Designing a nanobody against an Asticcacaulis plasmid stabilization protein

The target is a plasmid stabilization protein from Asticcacaulis: MMVFITRQALADLEDIADFIAQDSPVQAVRFALELKGFCLGLGDRPRGYAQIEGLGEFRRAPYGNYSVFYRLAGADLRISRILHSARLVNADILTD

The starting nanobody, numbered sequentially along its chain, is: QVQLVESGGGLVQAGGSLRLSCAASRRIDDFKAMAWFRQAPGKEREFVAKIRNLFGTETYGDSVKGRFTISRDKGKNTVYLQMDSLKPEDTAVYYCAATERRYSGTSASDYDYWGQGTQVTVSS

Backbone model:
């Protein structure tokens, strides 16, 4: 499936990179690019992660200390948010 | 040293379009974000748009959302502001700004480097 990373999810990636860069600018860029690649790779197995109970069509793919939230929209896989795994999540945070 | 030079301003009728350019004397990859601000006579400097370095994430002020587009060309070390559906209320001096700080909000105080500005005048 075609993977579309939403504007908000790209901002999440930027925020993650900025957070890591406080300690290691080189690792920040590397991790952010790897995480983006992971997001793009979800299109190979769109249903590889289960739907989240109580959050509609959203699915969660874990990557390190972060969770990638996505949904299937027609022919596209849409990355809605990329958040730290300890963060509490509701439908309002995940809505495009 | 960092120099930012704006160009492309001018006089345009309401409903028209202009494209502003901001040429940087240094690689724009070195900045965390670049932004456009504007200032009308007697008003405070207002945030217009920003673009973040790593993934090109764009943020717009509410008054310009849907009409203006920020973009960049890393090969030319240039940031652009495409302004469509211009209104008389868009009349201002437009400033290019850049920051190396990890936080780049929508406040002018978040930006370290500034251009001299280019005038945009939108007539009715």
């Amino acid at each position: 499936m075609m993977v579309f990373i939403t504007r908000q999810a790209l901002a999440d990636l930027e925020d993650i990179a900025d957070f890591i860069a406080q300690d290691s600018p080189v690792q920040a860029v590397r991790f952010a690019l790897e995480l983006k690649g992971f997001c793009l790779g979800l299109g190979d197995r769109p249903r590889g992660y289960a739907q989240i109970e109580g959050l509609g069509e959203f699915r969660r793919a874990p990557y390190g200390n972060y969770s990638v939230f996505y949904r299937l929209a027609g022919a596209d896989l849409r990355i809605s948010r990329i958040l730290h795994s300890a963060r509490l999540v509701n439908a309002d945070i995940l809505t495009d | 040293q960092v120099q930012l030079v704006e160009s492309g301003g001018g006089l345009v009728q309401a409903g028209g379009s202009l494209r502003l350019s901001c040429a940087a004397s240094r690689r724009i990859d070195d900045f965390k974000a670049m932004a456009w601000f504007r200032q009308a006579p007697g008003k405070e400097r207002e945030f217009v748009a920003k673009i973040r370095n790593l993934f090109g994430t764009e943020t717009y002020g509410d008054s310009v959302k849907g009409r203006f587009t920020i973009s960049r060309d890393k090969g030319k070390n240039t940031v652009y502001l495409q302004m469509d559906s211009l209104k008389p209320e868009d009349t201002a001096v437009y400033y290019c700004a850049a920051t190396e700080r990890r936080y780049s909000g929508t406040s002018a105080s978040d930006y370290d480097y500034w251009g001299q500005g280019t005038q945009v005048t939108v007539s009715s």

All structures and binding effects here, however plausible, are computed predictions and have not been measured.

What is your call on the binder mutation F55E: keep, cut, or indifferent? Cut; predicted binding worsens sharply. F55, in CDR2, nestles among the target's helical residues L10, L13, E14, A32, L33 and K36, and its backbone hydrogen-bonds to E14. The variant cannot be placed reliably, probably because a charged glutamate suits this largely nonpolar patch poorly.

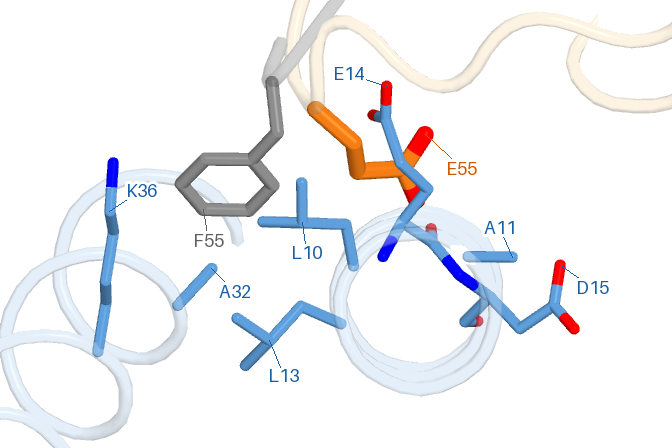
F55E is overlaid on the earlier pose near target L10, L13, E14, A32 and K36, with the old side chain gray, the new one orange and target residues blue. The close-ups each come from a single predicted structure, whose polar contacts are dashed; the text follows the consensus of the predictions, so the two can differ.

Is L54T affinity-enhancing, affinity-reducing, or neutral? Strongly affinity-reducing, by prediction. The binder's L54, also in CDR2, rests against target V29 and hydrogen-bonds through its backbone to target E14. With threonine, no dependable binding arrangement emerges. The shorter, more polar side chain may be unable to cover V29.

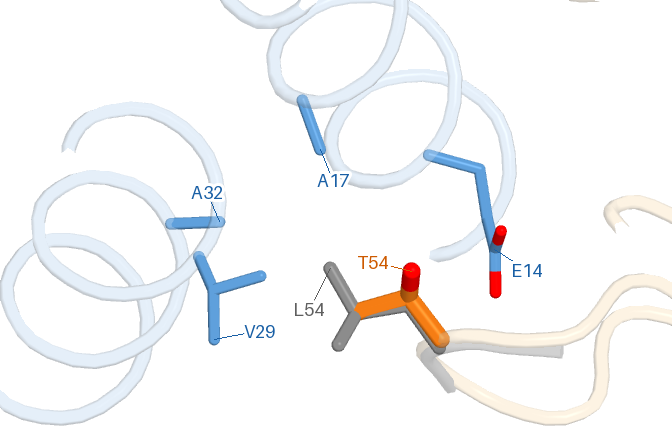
L54T is shown with target E14, A17, V29 and A32.

Is F55Y expected to increase affinity for the target? No; a large decrease is expected. Tyrosine keeps the binder's aromatic ring and adds only a hydroxyl, yet the modelled complex becomes uncertain. The patch around target L10, L13 and L33 seems to have little tolerance for a polar group or extra length.

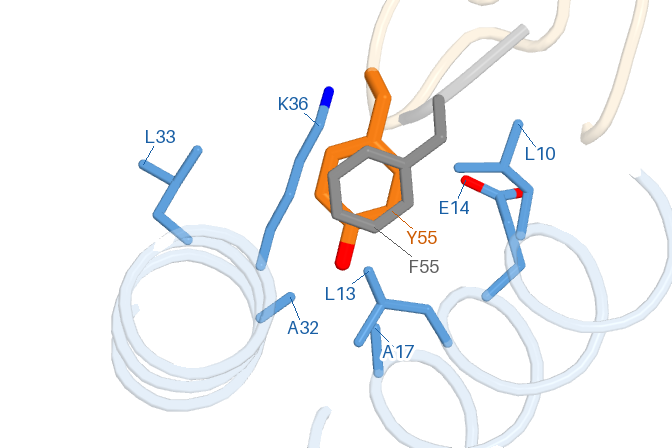
F55Y is shown with target L10, L13, E14, A32, L33 and K36.

What do F55R and E58L together do to affinity? They lower it greatly in the prediction, leaving no trustworthy pose. The binder trades its nonpolar ring for a charged side chain, and loses the CDR2 glutamate that forms a salt bridge with target R7. Either change could hurt, and their effects cannot be separated.

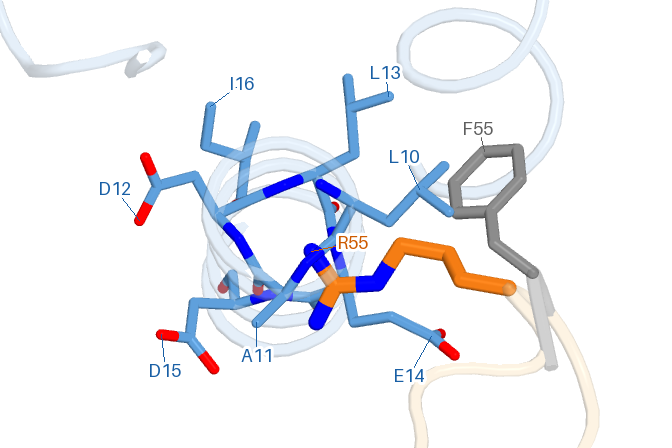
F55R is overlaid on the earlier pose near target L10, L13, E14 and D15.

Will the target be bound less tightly after R52A? Yes, less tightly, according to the model. The binder's R52, in CDR2, lies along target E14 and forms salt bridges with D15 and D18. Alanine has neither the reach nor the charge to engage this acidic helix face, which likely explains why the variant finds no convincing position.

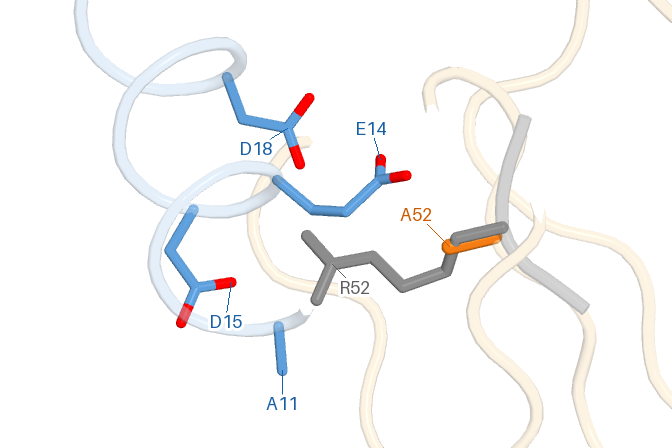
R52A is shown with target A11, E14, D15 and D18.

Which direction does predicted binding move with N53F? Upward, and this variant becomes the best design so far. Asparagine and phenylalanine at this CDR2 position both merely graze target E14, so direct contact does not explain the gain. The binder's T57 now reaches target L10, hinting at a small shift in how the loop sits.

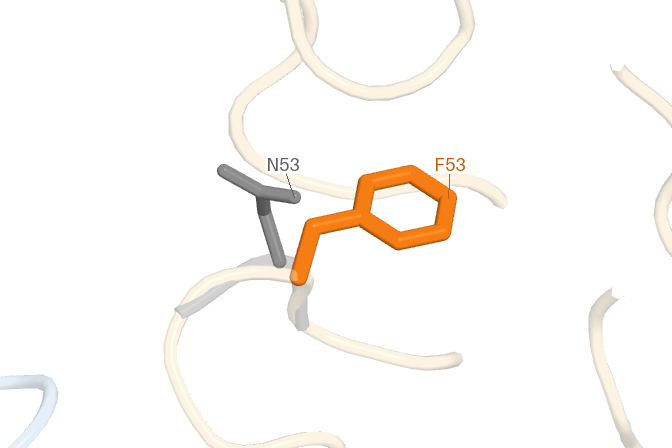
N53F is shown, with no target residue close enough to draw.

Would you keep or cut F55L with G56P, or be indifferent? Cut; computed binding is much worse and the placement is doubtful. Leucine is nonpolar but lacks the broad ring of the binder's F55. Next door, G56 makes a backbone hydrogen bond to target E14, whereas proline has no amide hydrogen to donate and restricts the loop's shape. Either mutation could be responsible.

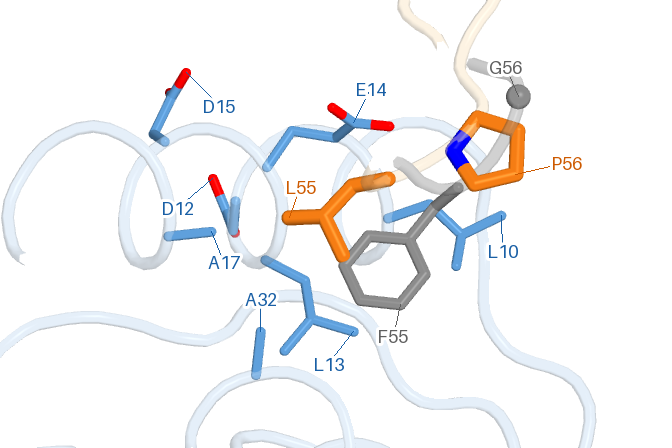
F55L and G56P are overlaid on the earlier pose near target L10, L13, E14, A17 and A32.

How would you classify T57Y with R102Q: affinity-enhancing, affinity-reducing, or neutral? Strongly affinity-reducing in the model, which cannot settle on a complex. The binder's small T57 fits against target L10, A11 and E14, where tyrosine may be too bulky. R102, in CDR3, leans on target D18 and loses its charge as glutamine. Neither mutation is tested alone.

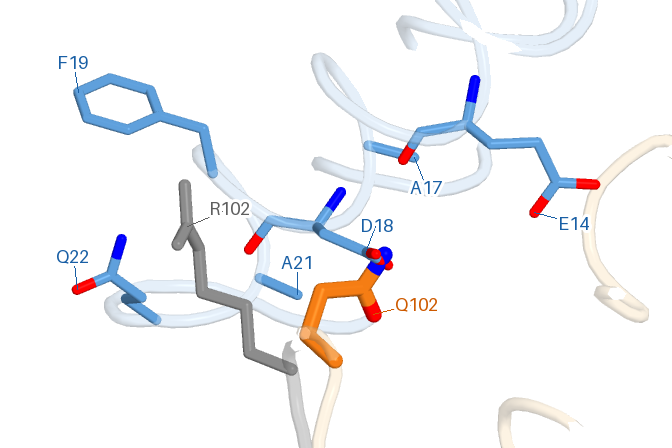
R102Q is overlaid on the earlier pose near target D18, A21 and Q22.

Should we expect L54F to increase affinity? No; a steep decrease is expected. In the best design so far, the binder's L54 only brushes target E14, A17, V29 and A32, but a larger ring yields no reliable pose. Since threonine also fares poorly, the site appears to favor the size and shape of leucine.

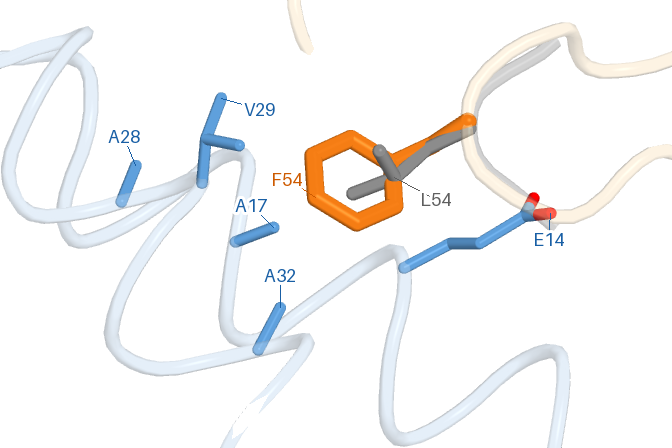
L54F is shown with target E14, A17, A28, V29 and A32.

Can you tell what F53L with T57K does to affinity? The pair lowers predicted affinity greatly, and the binder's position becomes unclear. F53 has only a glancing contact with target E14, though its ring may support the loop. Lysine puts a long, charged chain where T57 meets target L10, A11 and E14. Crowding there is plausible, but neither mutation is isolated.

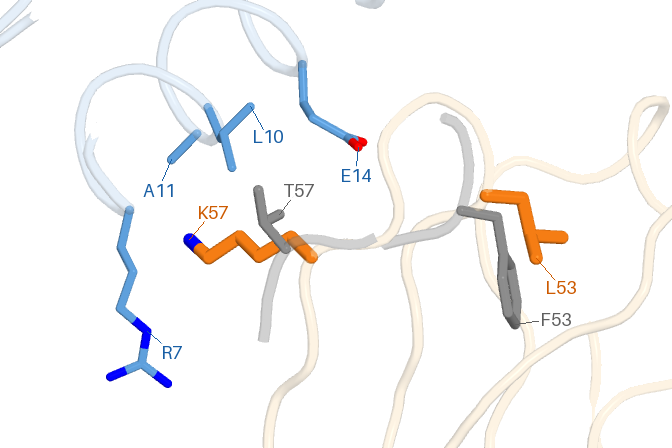
F53L and T57K are shown with target R7, L10, A11 and E14.

Will R102G make the binder hold the target less tightly? No, more tightly by prediction, so it joins N53F in the best design so far. The binder's R102 lies against target D18, while glycine makes no lasting contact. However, the binder's K32 gains a salt bridge with D18, and its T57 gains a backbone hydrogen bond to target E14. Removing the arginine may make room for these interactions or let CDR3 relax.

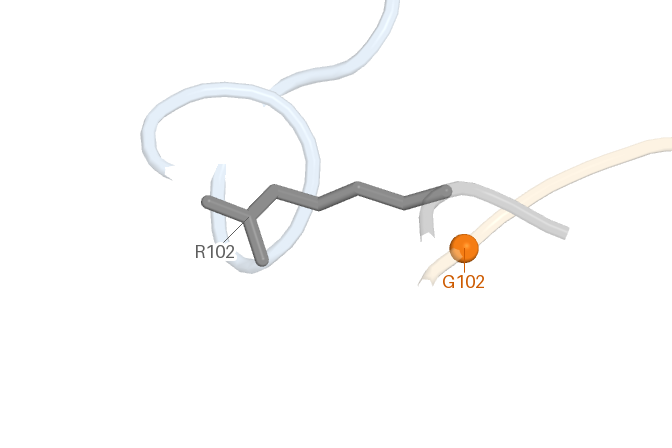
R102G is shown with the old binder overlaid on the new pose and no target residue close enough to draw.

Which way does binding go with Y103R and S104A, both in CDR3? Downward, in the prediction. The binder's Y103 has no stable contact at this stage, and arginine only skims target D18, while alanine gives up the light touch of S104 on that residue. The binder's R52 gains a salt bridge with target E14, but T57 loses its backbone hydrogen bond there. These shifts do not single out a cause.

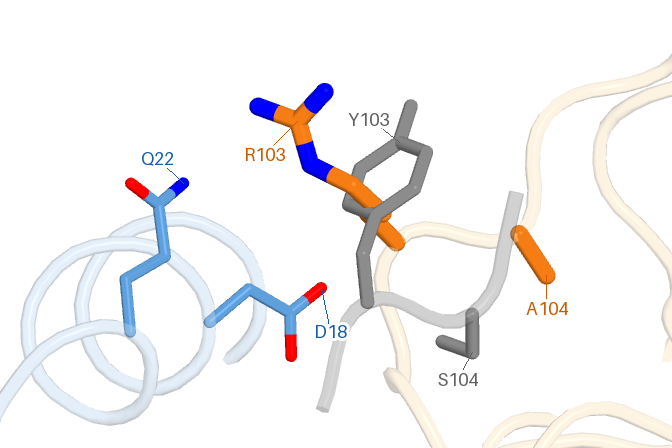
Y103R and S104A are shown with target D18 and Q22.

What is your call on K32R with T99V: keep, cut, or indifferent? Keep; predicted binding improves, and both enter the best design so far. In CDR1, the binder's R32 retains lysine's salt bridge with target D18 and adds a salt bridge with E14 and a hydrogen bond to its backbone. The binder's S104 now hydrogen-bonds to D18, although L54 and T57 lose their backbone bonds to E14. Arginine's broad charged tip seems suited to spanning these acids. Position 99, in CDR3, makes no persistent contact before or after, but an indirect contribution from valine cannot be excluded.

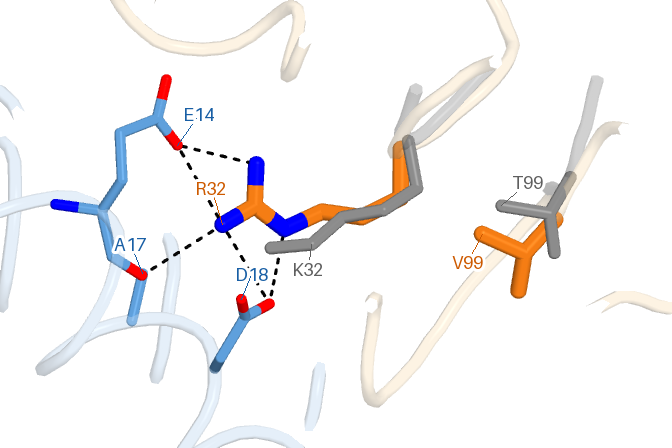
K32R and T99V are shown with target E14, A17 and D18.

Does Y103R with S104T count as affinity-enhancing, affinity-reducing, or neutral? Affinity-reducing, as modelled. The binder's Y103 now lies across target D18 and Q22, whereas arginine just brushes Q22. T104 keeps a side-chain hydrogen bond to D18 but not the backbone one, and the binder's R32 loses its bonds to target E14. The pair seems to disturb the network around the acids.

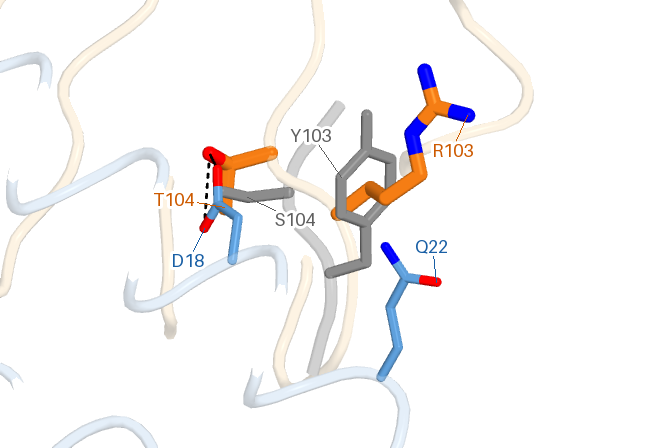
Y103R and S104T are shown with target D18 and Q22.

Is S104A alone expected to increase affinity? No; essentially no change is expected, and serine stays. The binder loses its hydroxyl's hydrogen bond to target D18 but keeps the backbone bond, suggesting that the hydroxyl is dispensable. Meanwhile, its R101 picks up contact with target P25 and its Y103 slips off target Q22.

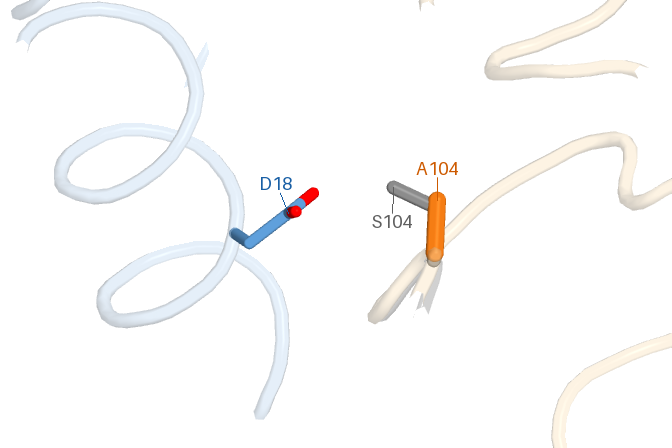
S104A is shown with target D18.

What does Y103R do to affinity on its own? It lowers the predicted affinity. The binder's contact with target D18 and Q22 shrinks to a faint touch on Q22, its S104 loses the backbone bond to D18, and its T57 leaves target A11. The flat ring apparently serves better here than another positive charge, and this mutation could account for the decline in both paired variants containing it.

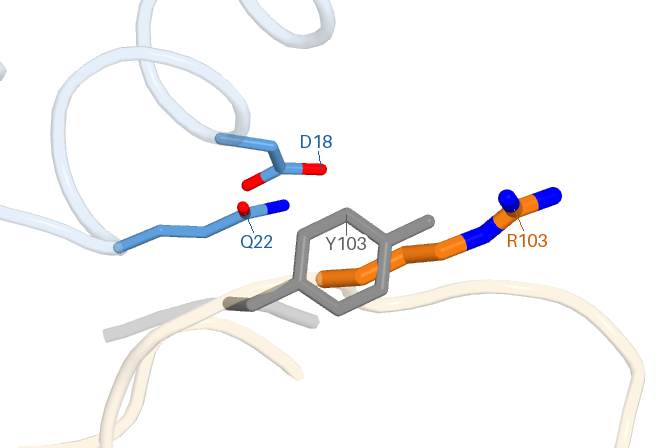
Y103R is shown with target D18 and Q22.

Will the target be bound less tightly after D30S with S104A? No, about equally tightly in the model, and neither is carried forward. The binder's position 30, in CDR1, has no consistent target contact as aspartate or serine. A104 again preserves the backbone hydrogen bond to target D18, which may be the interaction that matters.

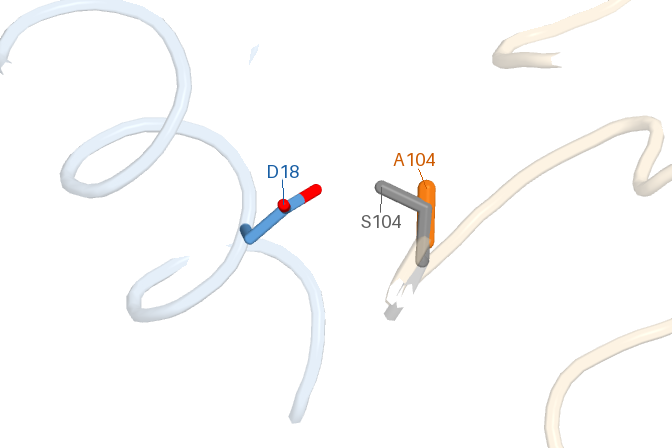
S104A is shown with target D18.

The best design overall carries K32R, N53F, T99V and R102G. It has a confidently modelled interface and is predicted to bind far better than the starting nanobody.

Its sequence is: QVQLVESGGGLVQAGGSLRLSCAASRRIDDFRAMAWFRQAPGKEREFVAKIRFLFGTETYGDSVKGRFTISRDKGKNTVYLQMDSLKPEDTAVYYCAAVERGYSGTSASDYDYWGQGTQVTVSS

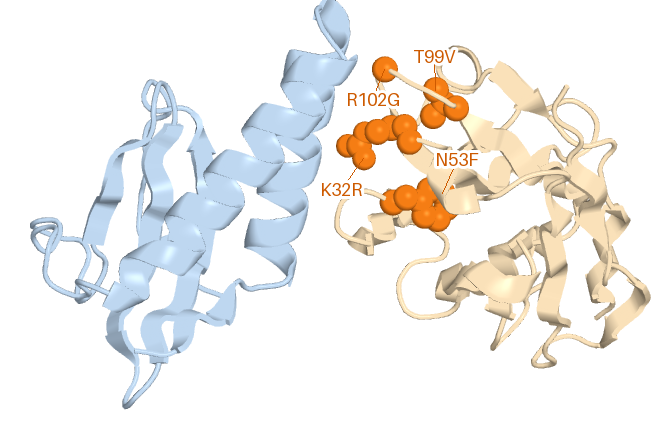
The final complex is shown with the target pale blue, the binder pale orange and the side chains that differ from the start as orange spheres.

Against this target, the predictions favor a close nonpolar fit beside well-placed positive charges. The binder's F55 covers the patch around target L10, L13, A32 and L33, with L54 against V29 and L33. Binder G56 hydrogen-bonds to target E14, and the small T57 sits against L10, A11 and E14. The target's acidic E14, D15 and D18 are met by arginines at binder positions 32 and 52, though R32 is tested only alongside V99. In CDR3, tyrosine at 103 covers target D18 and Q22, and either serine or alanine at 104 offers a backbone bond to D18. The binder's F53 and G102 appear to help indirectly.

The predictions disfavor polar or charged replacements for the binder's F55, threonine or phenylalanine at 54, and loss of R52. Proline at 56 and large side chains at 57 are also suspect, although they appear only in paired mutations. Even near an acidic surface, arginine is not always preferred: the models favor glycine over it at binder position 102 and tyrosine at 103.